Researcher: Let's begin with the two chains. What is the target, and what is the binder at the outset?

Modeller: The target is the Ubiquitin-related modifier 1 homolog from Ceratosolen solmsi marchali, a fig wasp.
Target sequence: MTECSDKLPLTIEFGGGVELLLYDKIKKHNISLPGDRIWTLGDLVLWLKNNMIKERCELFIQNDTVRPGILVLVNDADWELLGQTKYVLQPHDSVLFISTLHGG
Starting binder, a minibinder of 75 residues: QRIRLSPELRELVRYMVQIIDDANENGRFGFDTRALIRKAIREFEAFAATADGPDRAQAARKLRIFRRYVRARAQ

The predicted pose of the binder on its target:
Amino acid sequence: MTECSDKLPLTIEFGGGVELLLYDKIKKHNISLPGDRIWTLGDLVLWLKNNMIKERCELFIQNDTVRPGILVLVNDADWELLGQTKYVLQPHDSVLFISTLHGG
Amino acid sequence: QRIRLSPELRELVRYMVQIIDDANENGRFGFDTRALIRKAIREFEAFAATADGPDRAQAARKLRIFRRYVRARAQ
Repeated sequence: MTECSDKLPLTIEFGGGVELLLYDKIKKHNISLPGDRIWTLGDLVLWLKNNMIKERCELFIQNDTVRPGILVLVNDADWELLGQTKYVLQPHDSVLFISTLHGG
Repeated sequence: QRIRLSPELRELVRYMVQIIDDANENGRFGFDTRALIRKAIREFEAFAATADGPDRAQAARKLRIFRRYVRARAQ
């Protein structure tokens, strides 16, 4: 998992309707971020806003963090027990954003 | 410090995620969906009773989410 130290490979998944905000509306994405810097989960959220969210970004991000009601799992662990936006991403991490708010 | 969740807990979490995703996609809970969630809650409770460390904390967090989710969609 450290064979290419200049890349940070991640799996990003969306669910519960969050995927509908994306340009391609696809739930699962394999991406590679530049590995020559440290990426926190907060950095990833902003990157996703700027690179993959087509519209209505307030339904994903609020107050510089993930909107309340969206569950964030890193390798199946809830981000609230990992340091939330301060969690440092590792190669091959799987991050899931799934809306649990609704509400109707 | 890496969090390592047991395979058993990861299976329960994936089950929870699938239930939430299916329910949100279909828009409402049916009786079968509520039964699945109650069963999953019991499995999380049983797992949490004997777990320790990260497994216990993560199971407790998921239980709170599941219970809130069921309560919000009751009736």
Every structure and outcome we discuss is computed by a structure prediction model; no assay has measured any binding.

Researcher: Where does the starting binder sit?

Modeller: Its helices 1 and 3 do most of the work. On helix 1, the binder's I20 packs on the target's I98 and T100, D21 pairs with K27, and R10 and R14 pair with D76. On helix 3, Q58 and R61 meet the target's stretch from A77 to L81. The loop before helix 1 adds I3 on L82 and L5 on D76 and A77.

Researcher: The first round makes one edit, N to Q at position 24, on helix 1. What happens?

Modeller: Predicted affinity holds level, so the working design stays as it is. N24 packs on the target's G16 and its side chain hydrogen-bonds to the backbone of S99. Q24 does the same. Both side chains end in an amide, which probably explains the likeness.

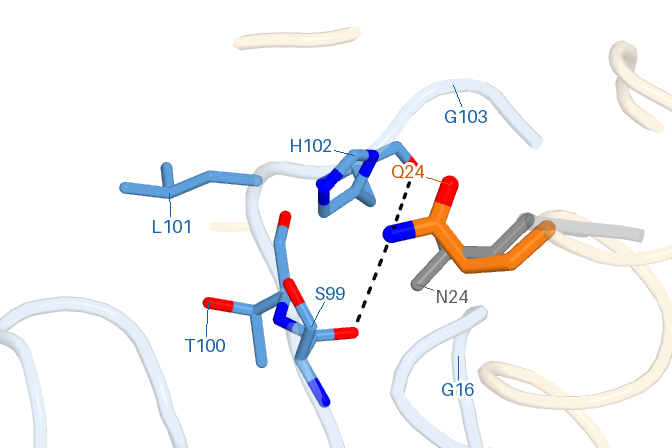
N to Q at position 24, near the target's G16, S99 and T100, with the old side chain in gray, the new one in orange and the target's residues in blue. Throughout, dashed lines are the polar contacts of just the one model drawn; the discussion ignores those that don't recur across predictions.

Researcher: Next come four edits together: R to Q at 2, R to K at 61, I to T at 65 and Y to N at 69.

Modeller: The modelled interface deteriorates badly, and the set is dropped. Before, R2 packs on the target's Q90, R61 forms salt bridges with D78 and E80, I65 lies at the edge of L71 and D78, and Y69 packs on T100. Afterwards the model finds no placement it trusts. Two greasy or aromatic side chains become small polar ones, which may weaken the packing, but nothing here separates the four.

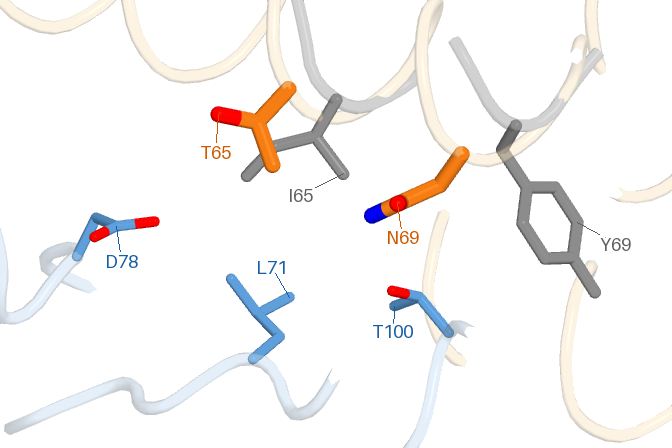
Y to N at position 69 and I to T at position 65, laid onto the earlier design's pose, with the target's L71, D78 and T100.

Researcher: Now a single edit in the middle of helix 1: I to K at position 20.

Modeller: Predicted affinity falls steeply, and I20 stays. It packs on the target's I98 and T100; with K20 the binder has no dependable position at all. A charged side chain is likely a poor partner for greasy I98.

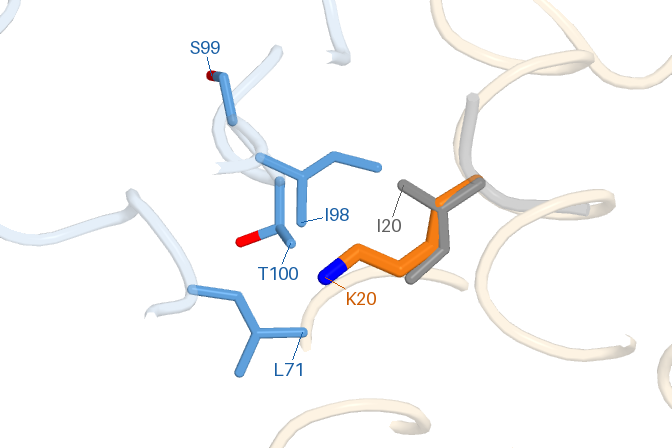
I to K at position 20, laid onto the earlier design's pose, with the target's L71, I98, S99 and T100.

Researcher: And R to L at position 10, also on helix 1?

Modeller: Another large fall in predicted affinity, so the edit is not kept. R10 packs on the target's D76 and forms a salt bridge with it. L10 has no charge to offer that aspartate, a likely reason the model loses its hold on the pose.

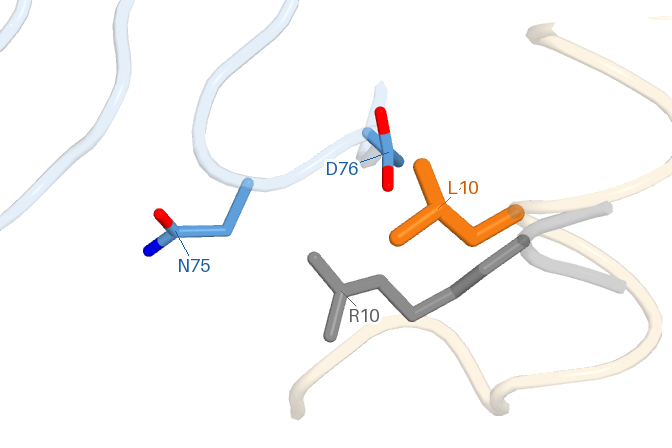
R to L at position 10, laid onto the earlier design's pose, with the target's N75 and D76.

Researcher: Over to helix 3, with Q to R at position 58.

Modeller: The modelled interface deteriorates sharply, and the working design keeps Q58. That residue packs on the target's A77, D78 and L81, while its side chain hydrogen-bonds to the backbone of D78. With R58 no reliable pose emerges. A positive charge near D78 might sound helpful, so perhaps the longer side chain simply fits badly here.

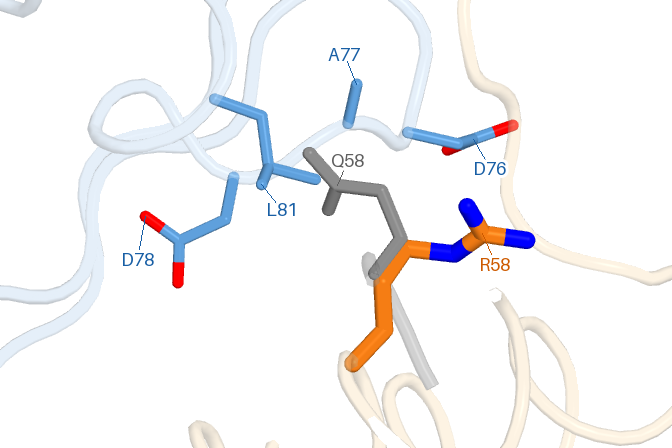
Q to R at position 58, with the target's D76, A77, D78 and L81.

Researcher: Four edits again: R to N at 2, I to V at 20, N to R at 24 and R to T at 68.

Modeller: Predicted affinity drops a long way, and none of the four is carried forward. R2 had packed on the target's Q90, I20 on I98 and T100, and N24 on G16, with its hydrogen bond to S99; R68 had no steady contact. The new pose can't be trusted, so it shows no cause. N24R is the biggest change in size and charge, yet blaming it alone would be a guess.

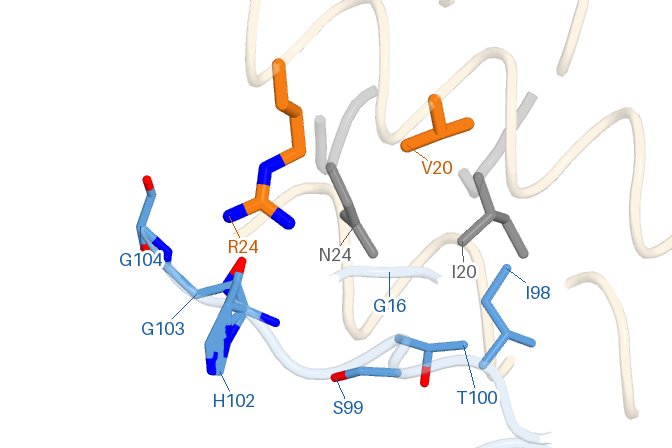
N to R at position 24 and I to V at position 20, laid onto the earlier design's pose, with the target's G16, I98, S99 and T100.

Researcher: Back to one edit: K to H at position 62, on helix 3.

Modeller: The modelled interface improves, and H62 enters the working design. K62 offers only a side-chain hydrogen bond to the backbone of the target's D76. H62 keeps that bond and also packs on L73 and D78, though the binder's L5 gives up its packing on D76. The histidine's flat ring probably suits L73 better than a charged lysine does.

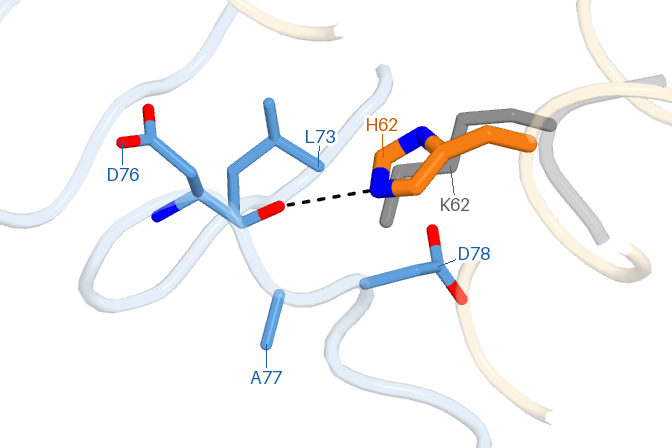
K to H at position 62, with the target's L73, D76, A77 and D78.

Researcher: With H62 in place, N to Q at position 24 is tried again.

Modeller: This time predicted affinity rises, and Q24 joins H62 in the working design. Q24 still packs on the target's G16 and bonds to the backbone of S99, but it now packs on T100 too and bonds to the backbones of L101 and H102. The longer side chain can reach further. Since the same edit changed nothing in the first round, length alone can't be the whole story.

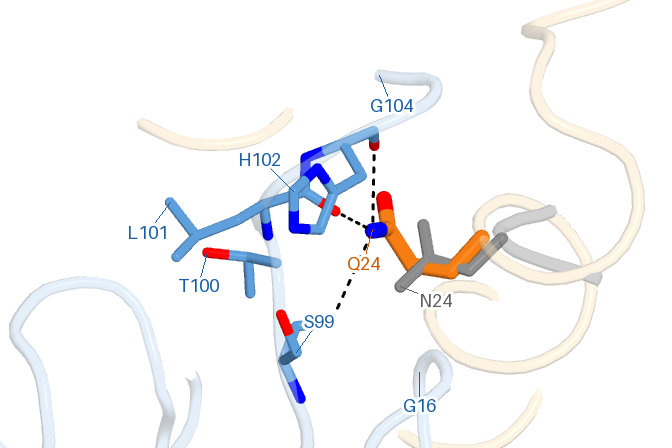
N to Q at position 24 in the working design with H62, with the target's G16, S99, T100, L101 and H102.

Researcher: The next round combines V to N at 13, I to M at 20, E to I at 25 and R to F at 73.

Modeller: Predicted affinity falls heavily and the pose shifts, so all four are left out. N13 hardly meets the target's D76, where V13 had packed. M20 trades I98 for T100. I25 loses E25's salt bridge with K27, as an uncharged side chain must, and F73 loses R73's hydrogen bond to the backbone of T100. Some contacts appear elsewhere, such as V17 on I98, but they don't make up for it. The edits' shares can't be separated.

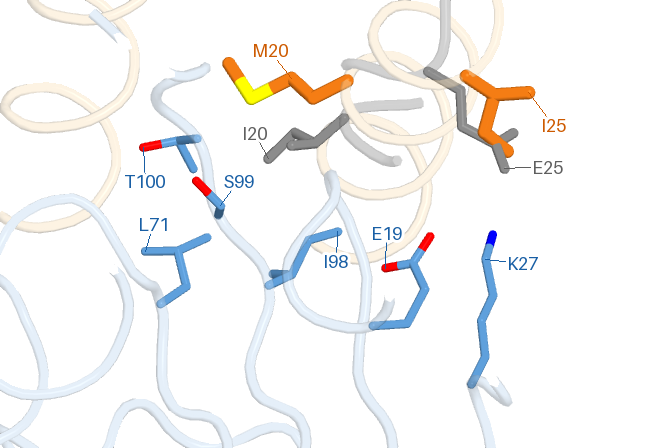
I to M at position 20 and E to I at position 25, with the target's E19, K27, I98 and T100.

Researcher: Then A to S at 23, Q to N at 24, R to F at 28 and R to M at 73.

Modeller: The modelled interface is far poorer, and the working design is unchanged. N24 keeps only the target's G16, losing T100 and the bonds to S99, L101 and H102; its shorter side chain may be why. M73 loses R73's bond to T100. Neither position 23 nor 28 has a steady target contact before or after. With two contact positions altered at once, the blame stays shared.

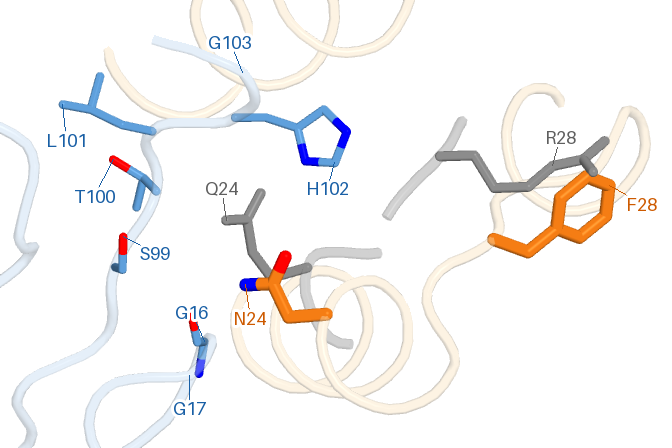
Q to N at position 24 and R to F at position 28, with the target's G16, S99, T100, L101 and H102.

Researcher: Another four: V to R at 13, I to Y at 20, E to K at 25 and G to T at 27.

Modeller: A severe drop in predicted affinity, and the edits go no further. V13 had packed on the target's D76, I20 on I98, and E25 had paired with the target's K27; the binder's own G27 lies only at the margin. No credible pose remains. K25 would set positive against positive at the target's K27, one plausible fault among several.

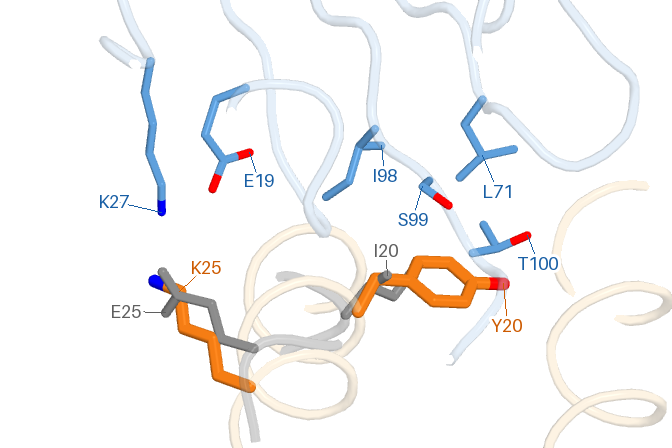
I to Y at position 20 and E to K at position 25, with the target's E19, K27, I98 and T100.

Researcher: Next, R to H at 2, R to H at 14, A to Q at 57 and I to V at 65.

Modeller: The modelled interface improves, and all four are carried forward. H2 packs on the target's Q90, where R2 had only grazed P91. H14 replaces a salt bridge to D76 with a hydrogen bond and packing, so a polar partner for that aspartate remains. V65 still packs on L71, and Q57 stays at the fringe of L81. Elsewhere L5 regains D76, while R61 loses its salt bridge with E80. The gain belongs to the set.

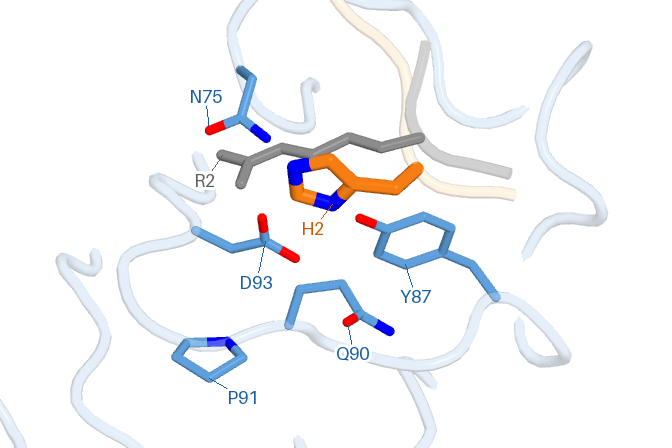
R to H at position 2, with the target's N75, Y87, Q90, P91 and D93.

Researcher: What about F to V at position 47, on helix 2?

Modeller: Predicted affinity falls, and F47 is retained. Neither side chain has a steady contact with the target, and the only loss at the interface is Q24's packing on S99. The contacts explain little. Valine is much smaller, so the effect may come through the binder's own packing.

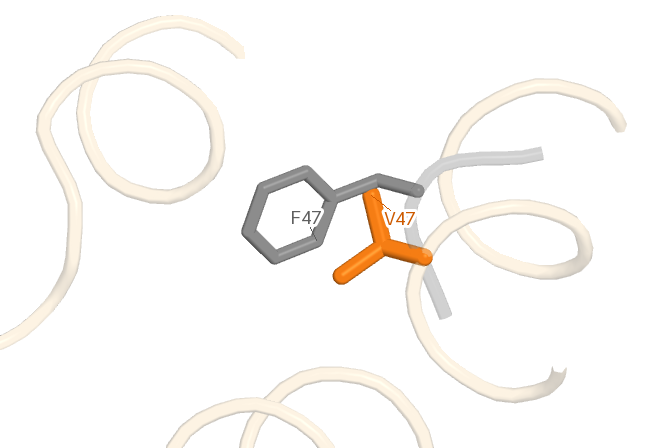
F to V at position 47, where no target residue is close enough to be drawn.

Researcher: Now E to D at position 25, which keeps the charge.

Modeller: The modelled interface deteriorates greatly, so E25 remains. In the current working design E25 has no steady contact. D25 gains a salt bridge with the target's K27 but also sits near E19, and those like charges probably repel. The pose shifts: H2 leaves Q90, and L5 and V13 both leave D76. New contacts, including R61 with E80, don't compensate.

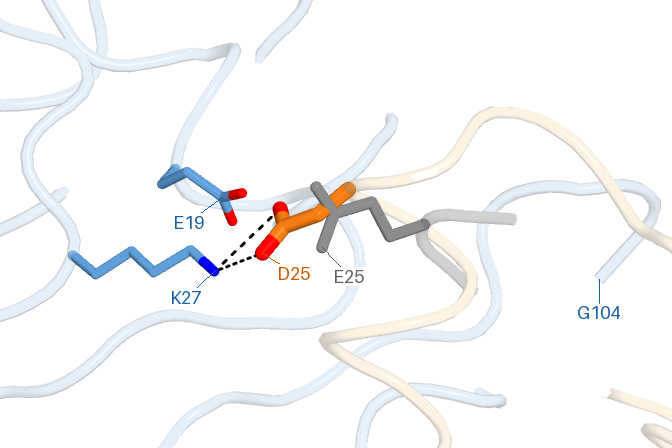
E to D at position 25, with the target's E19, K27 and G104.

Researcher: And H to Q at position 14?

Modeller: A large fall in predicted affinity; H14 stays. Oddly, Q14 still packs on the target's D76 and hydrogen-bonds to it, just as H14 does. The visible losses are at Q24, which gives up its packing on S99 and T100 and its bond to L101. The contacts at position 14 don't account for the result.

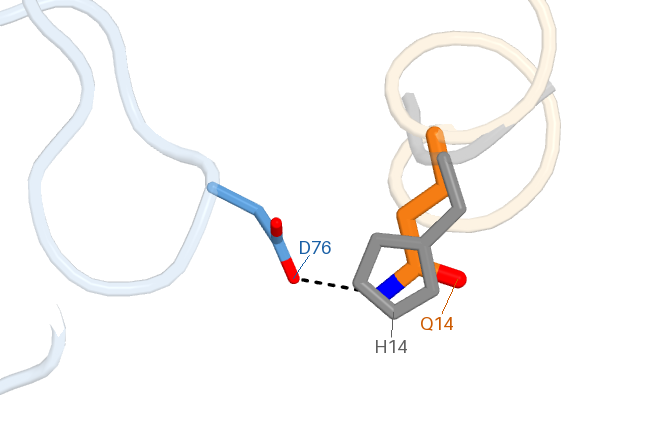
H to Q at position 14, with the target's D76.

Researcher: D to L at position 21 swaps a charge for a greasy side chain.

Modeller: Predicted affinity falls, and the edit is rejected. D21 bonds to the backbone of the target's G16, pairs with K27 and packs on I98. L21 keeps I98 and adds G15, but it can't supply the charge or the hydrogen bond, which is probably what costs it. I20 also loses I98, even as V17 gains it.

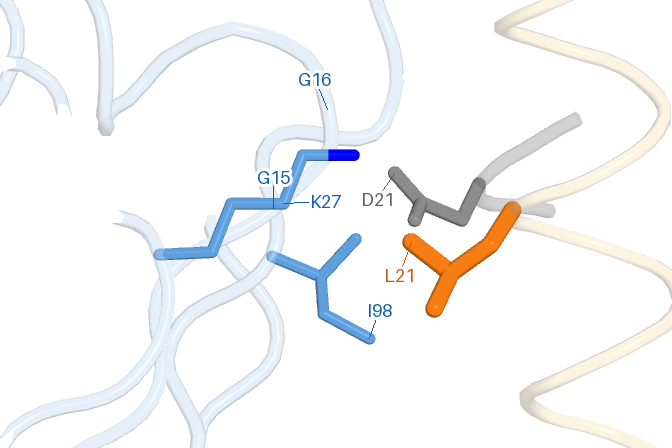
D to L at position 21, with the target's G15, G16, K27 and I98.

Researcher: Four more together: V to I at 17, Q to W at 57, Q to T at 58 and Y to Q at 69.

Modeller: The modelled interface worsens dramatically, and nothing is kept. V17 had packed on the target's L96, Q58 on A77, D78 and L81, and Y69 on T100, with Q57 at the edge of L81. The model can't place the new version convincingly. T58 is too short to stand in fully for Q58, which may contribute, but the round doesn't isolate it.

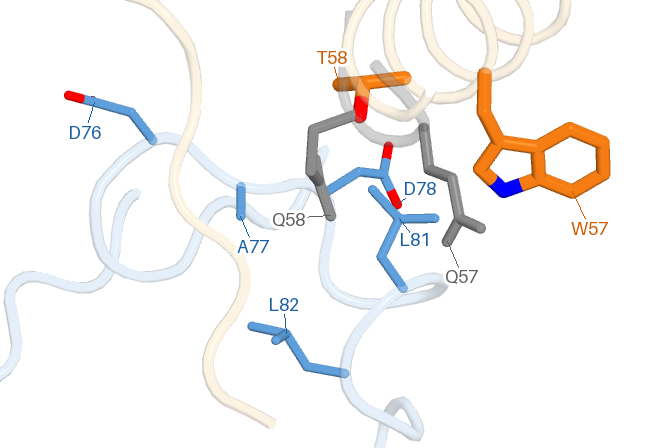
Q to T at position 58 and Q to W at position 57, with the target's A77, D78, L81 and L82.

Researcher: Position 10 returns, this time with R to Y.

Modeller: Predicted affinity again falls far, and R10 holds its place. It packs on the target's N75 and D76 and forms a salt bridge with D76. Y10 brings an aromatic ring but no positive charge, and no sound pose results. As with L10, the missing charge is the likeliest reason.

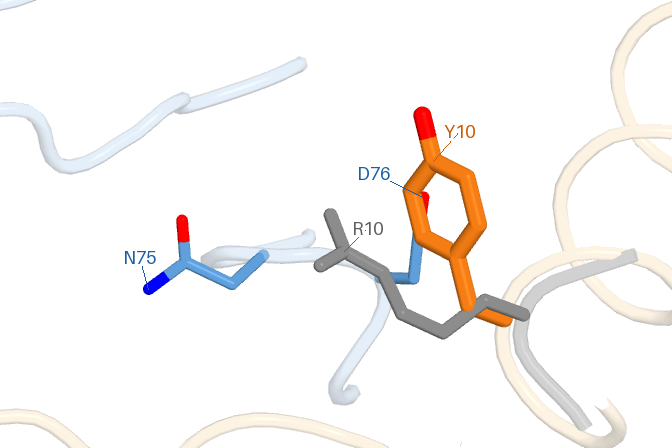
R to Y at position 10, laid onto the earlier design's pose, with the target's N75 and D76.

Researcher: And R to K at position 61, now on its own?

Modeller: The modelled interface deteriorates, though less drastically, and R61 stays. K61 keeps the salt bridge with the target's D78 and gains one with E80, but loses the packing on D78 and L81. Lysine has the charge without arginine's broad, flat end, which may matter here. Elsewhere H2 loses Q90, V13 loses D76 and D21 loses I98, while R10, M16 and V17 pick up contacts.

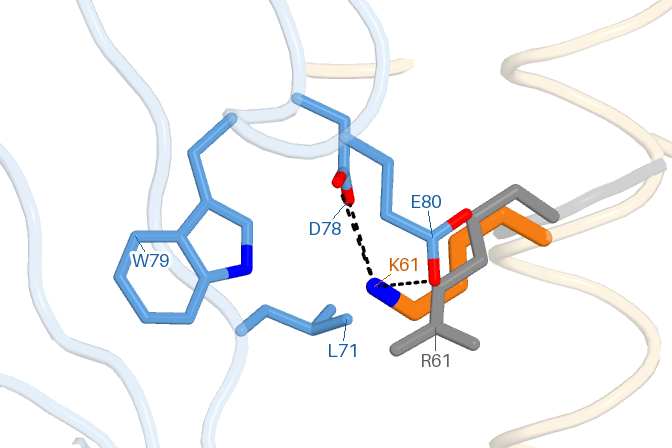
R to K at position 61, the old binder laid onto the new pose, with the target's L71, D78, W79 and E80.

Researcher: That is the last round. Which design stands as the best?

Modeller: The one carrying H2, H14, Q24, Q57, H62 and V65. Its predicted affinity is far above the starting design's, and its modelled interface is confident.
Final binder: QHIRLSPELRELVHYMVQIIDDAQENGRFGFDTRALIRKAIREFEAFAATADGPDRQQAARHLRVFRRYVRARAQ

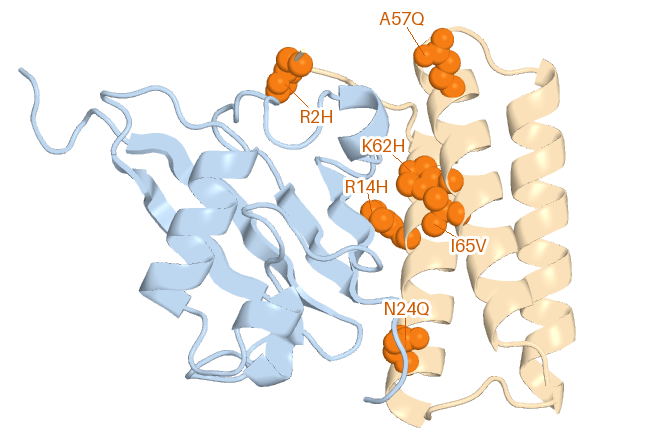
The whole final complex, with the target in pale blue, the binder in pale orange and the side chains that differ from the start as orange spheres.

Researcher: So what does this target want from a binder?

Modeller: First, a positive charge facing the target's D76. The predictions favor R at position 10; L and Y each fail there alone. Position 14 also meets D76, and H is favored over Q, for reasons the contacts don't show.

Along A77 to L81, they favor Q at 58 and R at 61. R at 58 fails alone, and K at 61 is a milder loss, so charge by itself isn't enough. Beside them, H at 62 beats K, with a ring against L73 and a bond to D76.

Researcher: And at the other end of the site?

Modeller: Position 20 wants greasy I against I98. K fails there alone; V, M and Y fail only in company, so their verdicts are less certain. Position 21 wants an acid for K27 and G16. At 25, E is favored over the shorter D, which comes near E19. Q at 24 helps once H62 is present, reaching the backbone from S99 onward.

Researcher: What remains uncertain, and what should a designer avoid?

Modeller: H2, H14, Q57 and V65 arrived together, so their gain is shared. Changes at 13, 17, 69 and 73 were tried only in losing groups, so keeping V, V, Y and R there is the cautious choice. The predictions advise against removing the charges that face D76 and K27, putting a charge against I98, or shrinking F47, which matters without touching the target.